# Questions for a binder to a cupredoxin domain-containing protein

The target is a cupredoxin domain-containing protein from Hoeflea: MSSITRRQFGGVLAAGCAGLLLGAREGRAATTHQIEIKSFHFKPERLVIKAGDTVEWVNHDIAPHTATADDKSWDTKTLRKNKSGSITFADAGTQTYYCKFHRKMVGEIIIE

The starting antibody Fv, numbered sequentially along each chain, with H: and L: marking its residues and no prefix on the target's: VH: QVQLQQPGAELVQPGTSVRLSCKASGYTFASNTMHWVKQRPGQGLEWIGEILPAIGRVNYNEKFKTKATLTVDKSSSTAYMQLSSLTSEDSAVYYCTREGPGDIGSDYWGQGTLVTVSA VL: DIQMTQSPASLSASVGETVTITCRASGNSVYGVAWYQQKQGKSPQLLVYNKNNLADGVPSRFSGSESGTQYSLKINSLQPEDFGSYYCQHLGRRTDTFGSGTKLELK

In silico complex, binder last:
């Protein structure tokens, strides 16, 4: 059998460990996390995620809300009742945020 | 069209309490934070505190935490502030004011209630 | 709590002059500063918010700016109706704070 496929990236010949080089990809299935906006509160208020994950806010209140970074670097924009908005977090760190309609509504995303 | 209606004046005795009202119209009362502001004659503005009518959540300036109590009646679209143990230092104009959307600050103000605490 | 140092406390100026009023916050501000005008015997009215956004009906001769923890209100070419008192307000995470005010008087 001479048909040897050379489609392995990285030229890794630990072929029994092909998942070894590709193991750098093992924990990378990006995850979407939900935060509910209900009763003028972000639930959960504090969320831990991994870099590359997405957070989706879903507004269950009649009142409009946003999730807006404290430094304004991201913003879901206005979420009316039953609307959602998503932000993907590429870099590790801590992101504090609030609702622009109700600036005492606060939340925190910890990206590891 | 947004209006915040306050009584013009209250004459009260030292040591008593008074409840000031602020009747809102022209917007969804429950959804906007209401602030209260004190202004003594010839002096500046002091932030007393705020209430979010939908859930009754309050935040107070520490200076006023034992002086003022903020409440609402959602069915009448009315915000209230009770001032307790009145002294001459409480003689002032008291404003209610609505927080506007989008980091805008206080976009509509009542005309103020002049509280006079007389001996 | 964040303190706001407003200056000057009073300012005399003529119609047509340009004036600047400043507020300095004692620490970092997340939500910024709003500016209000209060004419004698009247309620305060919102002028400028979120750096340099003008409230409805506010003439373009008003402008705001910020640098670090310092916030400024500039009034170009003063008009007779601009005389009165001006206040900054720090929009805080838990509490708000007004500056002490600036009384702008006709010279």
């Amino acid at each position: 059998m001479s048909s040897i496929t050379r489609r392995q990236f990285g030229g890794v010949l630990a072929a029994g460990c092909a998942g070894l080089l590709l193991g750098a990809r093992e924990g990378r299935a990006a995850t979407t996390h939900q935060i509910e906006i209900k009763s003028f509160h972000f639930k959960p208020e504090r969320l831990v995620i991994k870099a590359g994950d997405t957070v989706e806010w879903v507004n269950h209140d009649i009142a409009p809300h946003t999730a807006t970074a404290d430094d304004k670097s991201w913003d879901t924009k206005t979420l009316r009742k039953n609307k959602s908005g998503s932000i993907t977090f590429a870099d590790a760190g801590t992101q504090t945020y609030y609702c622009k309609f109700h600036r005492k509504m606060v939340g925190e995303i910890i990206i590891e | 069209q947004v209006q915040l209606q306050q009584p013009g004046a209250e004459l009260v005795q030292p040591g008593t309490s008074v409840r000031l009202s602020c009747k809102a119209s022209g917007y969804t009362f429950a959804s906007n934070t209401m602030h209260w502001v004190k202004q003594r004659p010839g002096q500046g503005l002091e932030w007393i505190g705020e209430i979010l009518p939908a859930i009754g959540r309050v935040n107070y300036n520490e200076k006023f935490k034992t002086k003022a109590t903020l409440t609402v009646d959602k069915s009448s679209s009315t915000a209230y502030m009770q001032l307790s143990s009145l002294t001459s230092e409480d003689s002032a104009v008291y404003y209610c004011t609505r927080e506007g959307p989008g980091d805008i600050g206080s976009d509509y103000w009542g005309q103020g209630t002049l509280v006079t605490v007389s001996a | 709590d964040i303190q706001m140092t407003q200056s000057p406390a009073s300012l005399s100026a003529s119609v047509g002059e340009t004036v600047t009023i400043t507020c300095r916050a004692s620490g970092n501000s997340v939500y910024g500063v709003a500016w209000y005008q209060q004419k004698q015997g009247k309620s305060p009215q919102l002028l400028v918010y979120n750096k340099n956004n003008l409230a409805d009906g506010v003439p373009s001769r008003f402008s705001g700016s910020e640098s670090g923890t310092q916030y400024s209100l500039k009034i170009n070419s003063l008009q007779p109706e601009d005389f009165g008192s001006y206040y900054c307000q720090h929009l805080g995470r838990r509490t708000d704070t007004f500056g002490s005010g600036t009384k702008l008087e006709l010279k």

All structures and binding outcomes below are computer predictions; none comes from a laboratory measurement.

## 1. H:H35D/H:G102W/L:D96Y

H:His35 in CDR-H1 only grazes Arg103. H:Gly102 in CDR-H3 shares a backbone-to-backbone hydrogen bond with Lys100, and L:Asp96 in CDR-L3 forms a salt bridge with Arg103. Do these three substitutions compromise predicted binding relative to the parent sequence?

Yes, severely, so the parent sequence stays as it was. H:Trp102 packs against Lys100 and Phe101 but loses the backbone bond. L:Tyr96 still packs against and hydrogen-bonds Arg103, while H:Asp35 has no lasting contact. One likely factor is the lost negative charge opposite Arg103, though the three changes can't be separated.

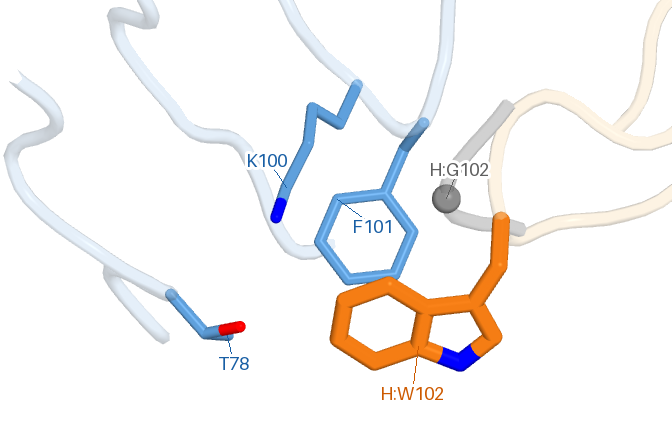
Close-up of H:G102W, old side chain gray, new one orange, with target residues Thr78, Lys100 and Phe101 in blue. Each close-up shows one of several predicted models, with close polar atoms joined by dashes; some don't hold up in repeat predictions, and the text doesn't count them.

## 2. H:G102L/L:D96E

The same two CDR-H3 and CDR-L3 positions change again: H:Gly102, with its backbone bond to Lys100, and L:Asp96, with its salt bridge to Arg103. With this pair, is binding to the target predicted to be tightened or loosened?

Tightened, by the look of it, and both substitutions join the parent sequence. H:Leu102 keeps the backbone bond and adds packing on Phe101. L:Glu96 forms salt bridges with both Arg103 and Lys104. Nonpolar contact and a longer acidic side chain plausibly both help, but their shares are unknown.

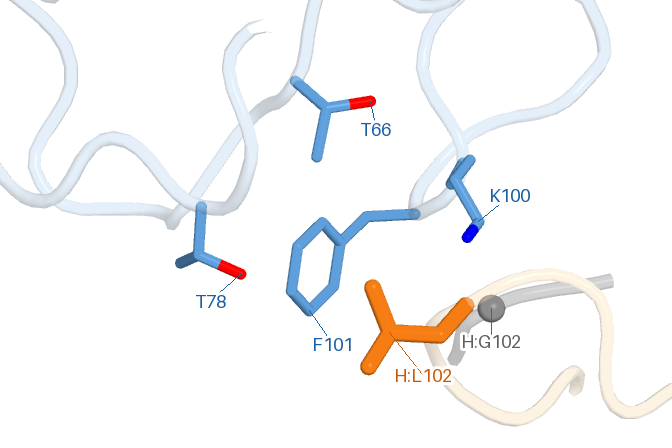
Close-up of H:G102L, with target residues Thr66, Thr78, Lys100 and Phe101.

## 3. H:R57I/H:D103S

H:Arg57 in CDR-H2 lies loosely beside Phe40 and His41. H:Asp103 in CDR-H3 does more: its side chain hydrogen-bonds Tyr98, it packs on Tyr98 and Lys100, and its backbone bonds with that of Lys100. Is this variant a predicted improvement over the parent sequence?

No, it's a large step backward, and neither substitution is kept. H:Ile57 merely brushes His41. H:Ser103 keeps the backbone bond and packs on Arg103, but its contact with Tyr98 is gone. Losing the acidic side chain probably hurts, although H:R57I may contribute.

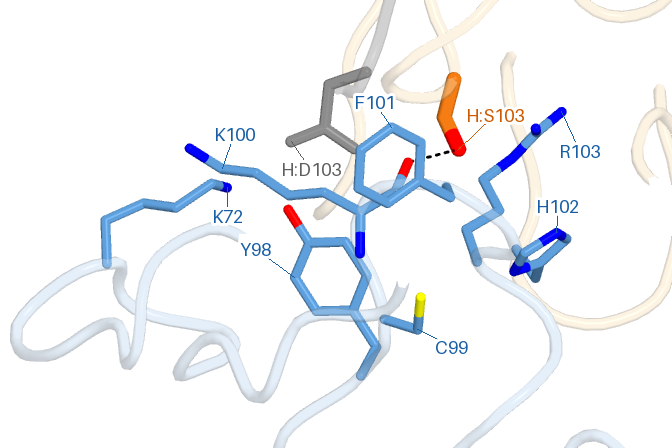
Close-up of H:D103S, with target residues Lys72, Tyr98, Cys99, Lys100, Phe101, His102 and Arg103.

## 4. H:R57P/L:R93P

H:Arg57 is again the loosely placed CDR-H2 residue near Phe40 and His41. L:Arg93 in CDR-L3 forms a salt bridge with Asp70 and packs on Val106. Does placing proline at both positions compromise predicted binding?

Yes, it does, and the parent sequence is unchanged. H:Pro57 makes no lasting contact, and L:Pro93 just skims Arg103, Lys104 and Val106. Proline has no charge to offer Asp70, which may explain part of the loss. The paired design can't say how much.

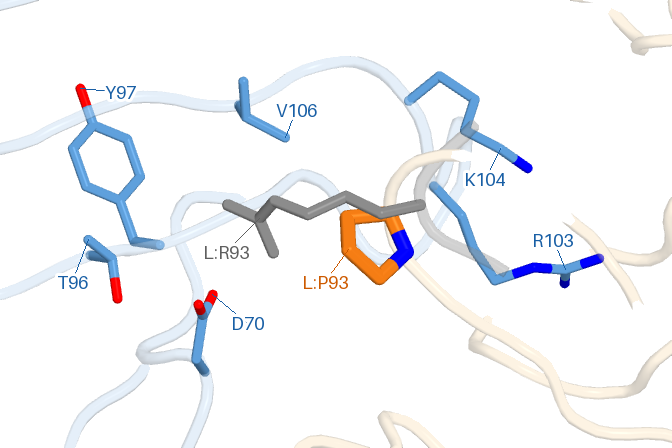
Close-up of L:R93P, with target residues Asp70, Thr96, Tyr97, Arg103, Lys104 and Val106.

## 5. L:Y31R

L:Tyr31 in CDR-L1 packs on Tyr98 and Arg103, and its side chain hydrogen-bonds the backbone of Arg103. With arginine there instead, is predicted binding tightened or loosened?

Tightened, it seems, and L:Arg31 enters the parent sequence. It keeps the bond to Arg103's backbone, packs on Asp70 and Tyr98, and gains a salt bridge with Asp70. Nearby, H:Asp103 picks up a salt bridge with Lys72, and L:Asn50 a hydrogen bond to it. The substitution earns the gain, but which of these contacts matters most is unclear.

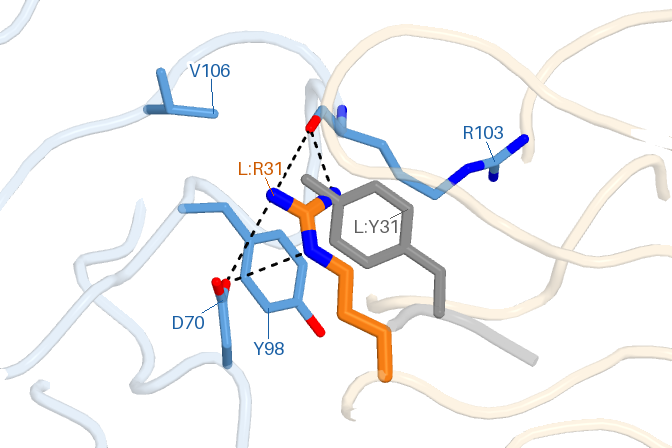
Close-up of L:Y31R, with target residues Asp70, Tyr98, Arg103 and Val106.

## 6. L:V30H/L:T95D

L:Val30 in CDR-L1 packs on Asp70, while L:Thr95 in CDR-L3 hardly meets Lys104. Is this variant predicted to improve on the parent sequence?

No, it's on par, so the parent sequence carries on. L:His30 packs on Asp70 and Asp71, whereas L:Asp95 holds no steady contact. L:Asn50 loses its hydrogen bond to Lys72. The small gain and loss may offset each other.

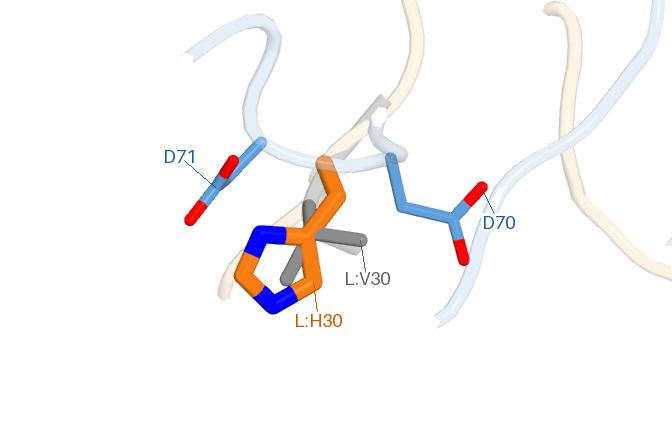
Close-up of L:V30H, with target residues Asp70 and Asp71.

## 7. H:M34I/H:E99S/L:R31K

H:Met34 in CDR-H1 has no steady target contact. H:Glu99 in CDR-H3 packs on Arg103, and its side chain hydrogen-bonds that residue's backbone. L:Arg31 holds Asp70 by a salt bridge, packs on Asp70 and Tyr98, and bonds to Arg103's backbone. Does this trio compromise predicted binding?

Yes, badly, and none of it is carried forward. H:Ile34 still touches nothing steadily, and H:Ser99 scarcely reaches Arg103. L:Lys31 keeps the salt bridge and the Tyr98 packing but loses the bond to Arg103. Serine's short, uncharged side chain is a plausible weakness beside Arg103, but blame can't be assigned.

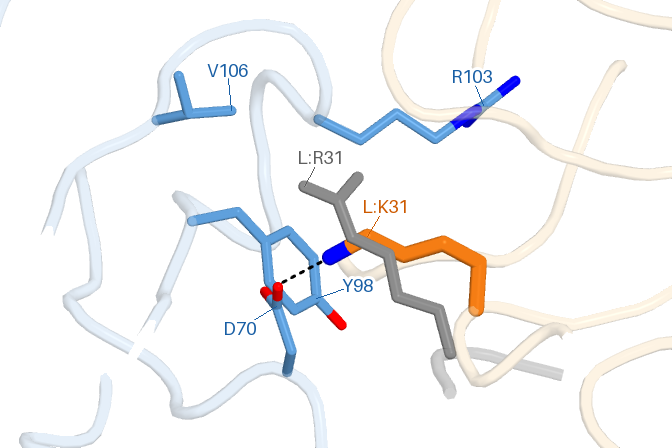
Close-up of L:R31K, with target residues Asp70, Tyr98, Arg103 and Val106.

## 8. H:L102Y/H:G105E

Both positions are in CDR-H3. H:Leu102 shares a backbone bond with Lys100 and packs on Lys100 and Phe101; H:Gly105 sits at the edge of Arg103. With these substitutions, is predicted binding tightened or loosened?

Seemingly neither, so the parent sequence is retained. H:Tyr102 reproduces the leucine's contacts, its aromatic ring apparently standing in for the aliphatic side chain. H:Glu105 adds packing and a salt bridge with Arg103, yet no overall benefit appears.

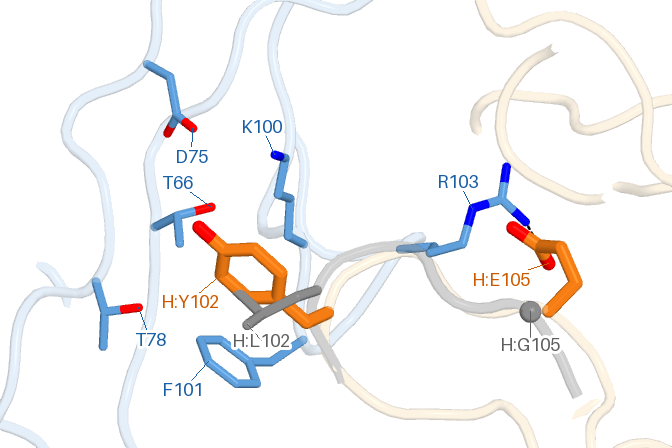
Close-up of H:L102Y/H:G105E, with target residues Thr66, Asp75, Thr78, Lys100, Phe101 and Arg103.

## 9. L:T95Q/L:E96Q

In CDR-L3, L:Thr95 has only slight contact with Lys104, while neighboring L:Glu96 makes salt bridges with Arg103 and Lys104. Is the double glutamine variant a predicted improvement?

No, it's a big step backward, and the parent sequence stands. L:Gln95 touches Lys104 as lightly as threonine did. L:Gln96 loses both salt bridges and only skirts Arg103. Glutamine is close to glutamate in size but uncharged, so the missing charge is the likeliest reason.

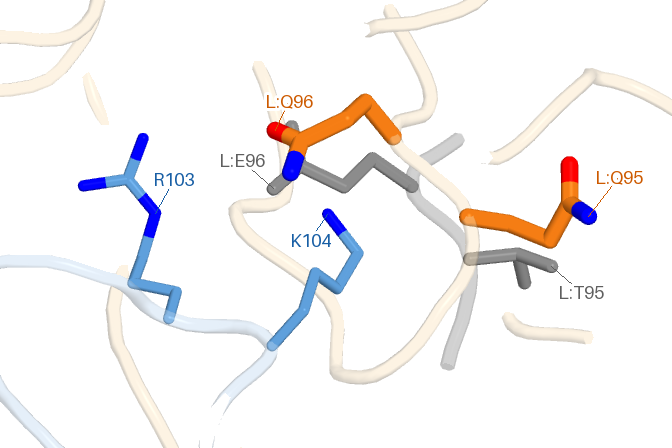
Close-up of L:T95Q/L:E96Q, with target residues Arg103 and Lys104.

## 10. L:R31E

L:Arg31 in CDR-L1 has its salt bridge with Asp70, packing on Asp70 and Tyr98, and side-chain bond to Arg103's backbone. Does reversing its charge compromise predicted binding?

No, it matches the parent sequence, which remains in place. That is surprising, because L:Glu31 makes no steady contact at all. Elsewhere, L:Gly92 gains a backbone hydrogen bond to Lys104 and L:Arg93 packs on Tyr98, while L:Asn50 loses Lys72. The contacts don't fully explain the tie, but they caution against treating the Asp70 salt bridge as essential.

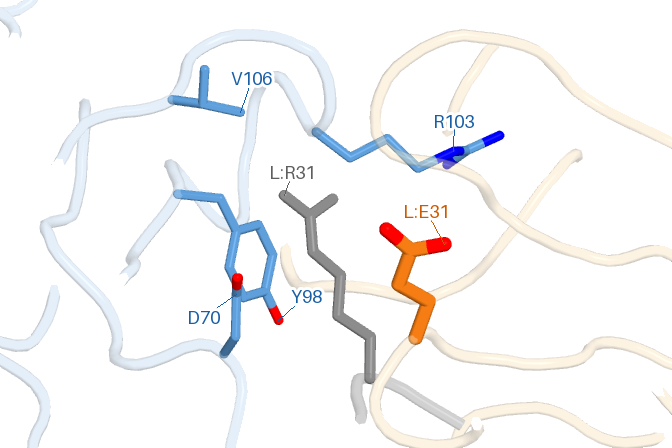
Close-up of L:R31E, with target residues Asp70, Tyr98, Arg103 and Val106.

## 11. L:R94S

L:Arg94 in CDR-L3 has only a marginal contact with Lys104. With serine in its place, is predicted binding tightened or loosened?

Neither, apparently, and the arginine stays. L:Ser94 has the same marginal contact. With so little touching the target before or after, there is little to gain or lose.

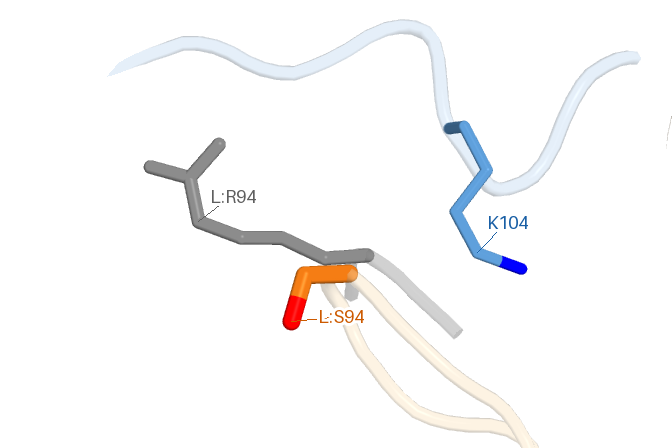
Close-up of L:R94S, with target residue Lys104.

## 12. H:N59W

H:Asn59 in CDR-H2 lies at the fringe of the interface, lightly touching Lys104. Is the tryptophan variant predicted to improve on the parent sequence?

No, it's level, and asparagine is kept. H:Trp59 does pack on Lys104, but H:Arg57 loses its side-chain bond to the backbone of Phe40. One contact may simply be traded for another.

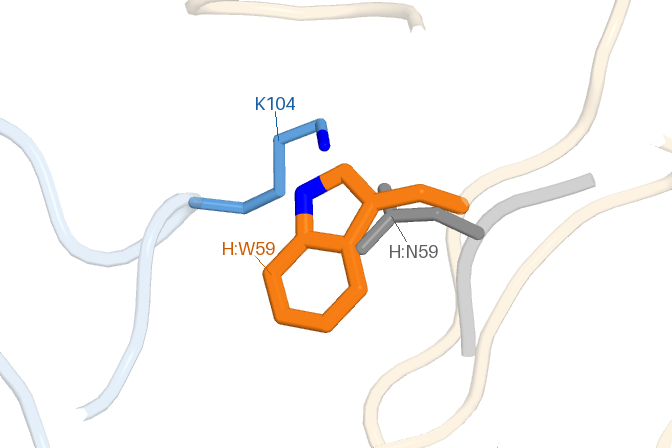
Close-up of H:N59W, with target residue Lys104.

## 13. H:D103E

H:Asp103 in CDR-H3 now forms a salt bridge with Lys72, hydrogen-bonds Tyr98, packs on Tyr98 and Lys100, and shares a backbone bond with Lys100. Does lengthening it to glutamate compromise predicted binding?

Yes, it does, so aspartate remains. Yet H:Glu103 keeps every one of those contacts. The losses are on the light chain, where L:Arg31 no longer packs on Asp70 and L:Asn50 no longer bonds to Lys72. The longer side chain may fit less well, but the contacts alone don't prove it.

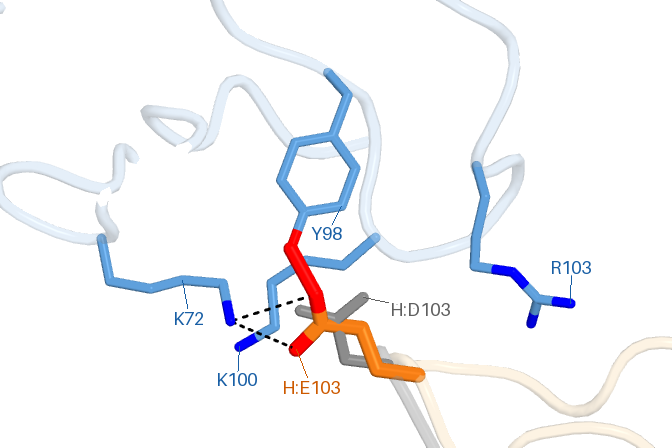
Close-up of H:D103E, with target residues Lys72, Tyr98, Lys100 and Arg103.

## 14. L:R31K/L:E96D

L:Arg31 pairs with Asp70 and bonds to Arg103's backbone; L:Glu96 pairs with Arg103 and Lys104. Each substitution preserves the charge. With both, is predicted binding tightened or loosened?

Loosened, by the look of it, and neither is adopted. L:Lys31 packs on Tyr98 and Arg103 but loses the salt bridge and the backbone bond. L:Asp96 retains both of its salt bridges. Matching charge is evidently not enough here, though which change costs more is unresolved.

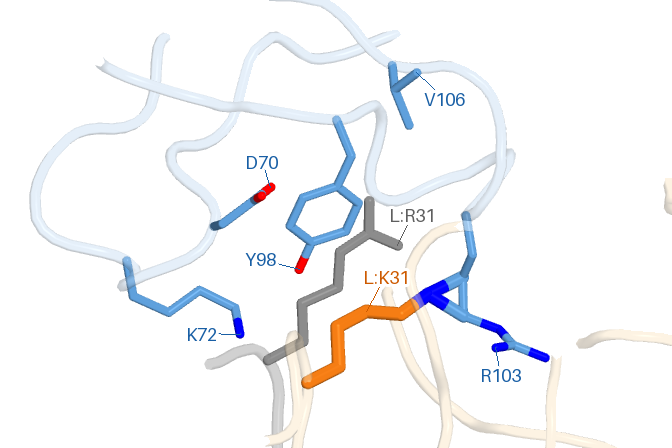
Close-up of L:R31K, with target residues Asp70, Lys72, Tyr98, Arg103 and Val106.

## 15. H:S31F/L:V30T/L:N50Q

H:Ser31 in CDR-H1 contributes a backbone hydrogen bond to His102. L:Val30 in CDR-L1 packs on Asp70, and L:Asn50 in CDR-L2 hydrogen-bonds Lys72. Is this triple variant a predicted improvement?

Yes, an improvement, and all three substitutions enter the parent sequence. H:Phe31 keeps the backbone bond and packs on Phe40, Ile62 and Ala63. L:Thr30 hydrogen-bonds Asp70's backbone and packs on Asp71, while L:Gln50 retains only a faint contact with Lys72. Phenylalanine's new nonpolar contacts are a likely contributor, but no single change can claim the gain.

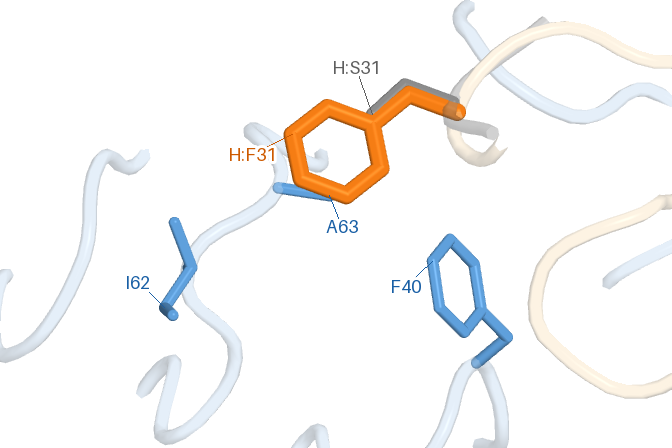
Close-up of H:S31F, with target residues Phe40, Ile62 and Ala63.

## 16. H:D103Y

H:Asp103 still has its salt bridge with Lys72, its hydrogen bond and packing with Tyr98, and its backbone bond with Lys100. Does tyrosine here compromise predicted binding?

Yes, greatly, and aspartate is kept. H:Tyr103 has just a slight contact with Lys100. H:Phe31 also stops packing on Phe40, and L:Arg31 loses contacts with Asp70 and Lys72. A bulky, uncharged side chain seems a poor replacement for a small acidic one.

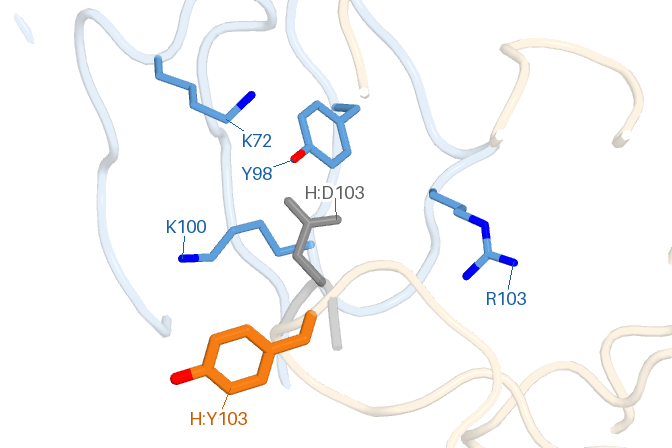
Close-up of H:D103Y, with target residues Lys72, Tyr98, Lys100 and Arg103.

## 17. H:N59L/L:R94Q

H:Asn59 and L:Arg94 each make only passing contact with Lys104. With leucine and glutamine there, is predicted binding tightened or loosened?

Seemingly neither, and the parent sequence is unaltered. H:Leu59 packs on Lys104, while L:Gln94 touches it as lightly as arginine did. Nonpolar packing against a charged lysine may add little.

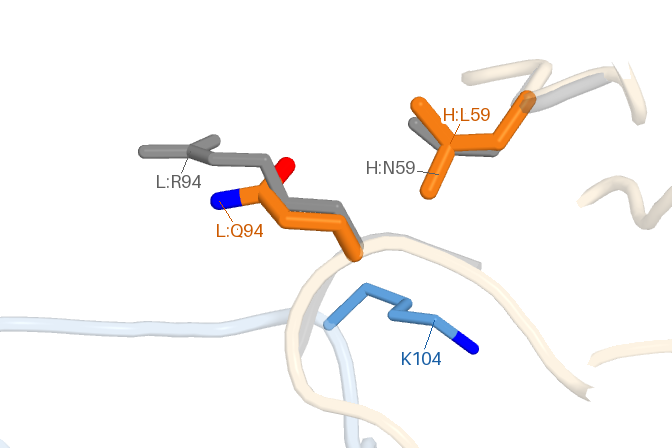
Close-up of H:N59L/L:R94Q, with target residue Lys104.

## 18. L:R94Y

L:Arg94 keeps its slight contact with Lys104. Is the tyrosine variant predicted to improve on the parent sequence?

No, it's on par, and arginine stays. L:Tyr94 makes the same slight contact, so its aromatic ring apparently finds no useful partner.

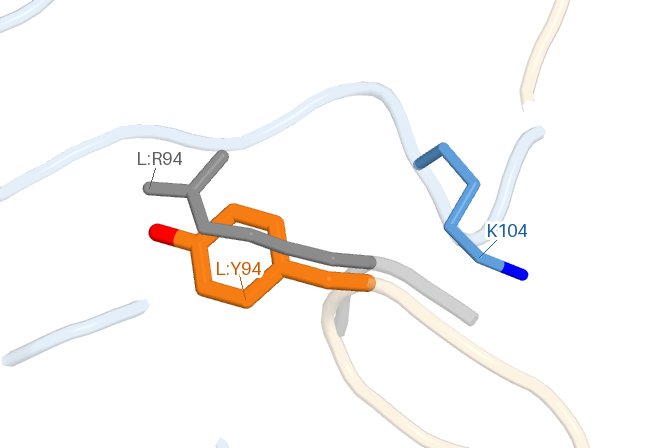
Close-up of L:R94Y, with target residue Lys104.

## Which design is best overall?

The best is the one carrying H:S31F/H:G102L/L:V30T/L:Y31R/L:N50Q/L:D96E, predicted to bind far better than the starting design: VH: QVQLQQPGAELVQPGTSVRLSCKASGYTFAFNTMHWVKQRPGQGLEWIGEILPAIGRVNYNEKFKTKATLTVDKSSSTAYMQLSSLTSEDSAVYYCTREGPLDIGSDYWGQGTLVTVSA VL: DIQMTQSPASLSASVGETVTITCRASGNSTRGVAWYQQKQGKSPQLLVYQKNNLADGVPSRFSGSESGTQYSLKINSLQPEDFGSYYCQHLGRRTETFGSGTKLELK

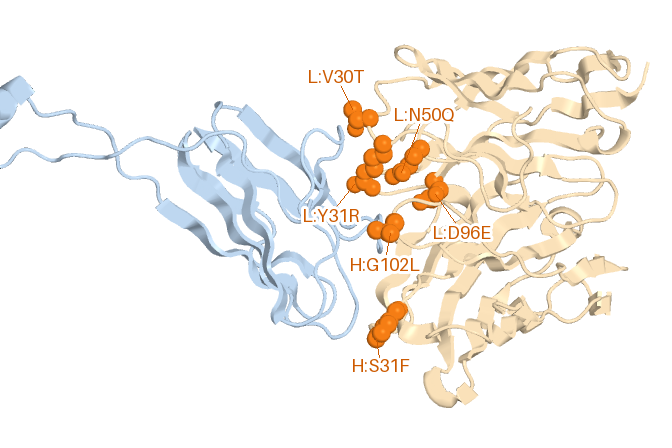
The whole final complex, target pale blue and binder pale orange, with side chains that differ from the start as orange spheres.

## What does this target want from a binder?

The predictions favor acidic side chains facing the target's basic patch of Lys72, Arg103 and Lys104. The clearest case is H:103, where aspartate is preferred: glutamate alone is worse, tyrosine alone is far worse, and serine fails in a pair. At L:96, glutamate looks best, and the uncharged replacements appear only in designs that do much worse, though always with other changes. H:Glu99 probably belongs to this group too, but its only test is a triple substitution.

They also favor nonpolar contact around Phe40 and Phe101. Leucine at H:102 serves well and tyrosine appears equivalent, while phenylalanine at H:31 is a promising partner for Phe40, Ile62 and Ala63.

Near Asp70, L:Arg93 is worth keeping, with some doubt because its proline replacement came paired. At L:31, arginine improves on tyrosine, but glutamate equals it, so positive charge is no firm rule there. Lysine appears only in weaker combinations.

H:59 and L:94 tolerate varied side chains without benefit, so they are poor places to seek affinity, though they may suit changes made for other reasons. What the predictions warn against most is removing the acid at H:103 or L:96, or assuming that each added contact will improve binding.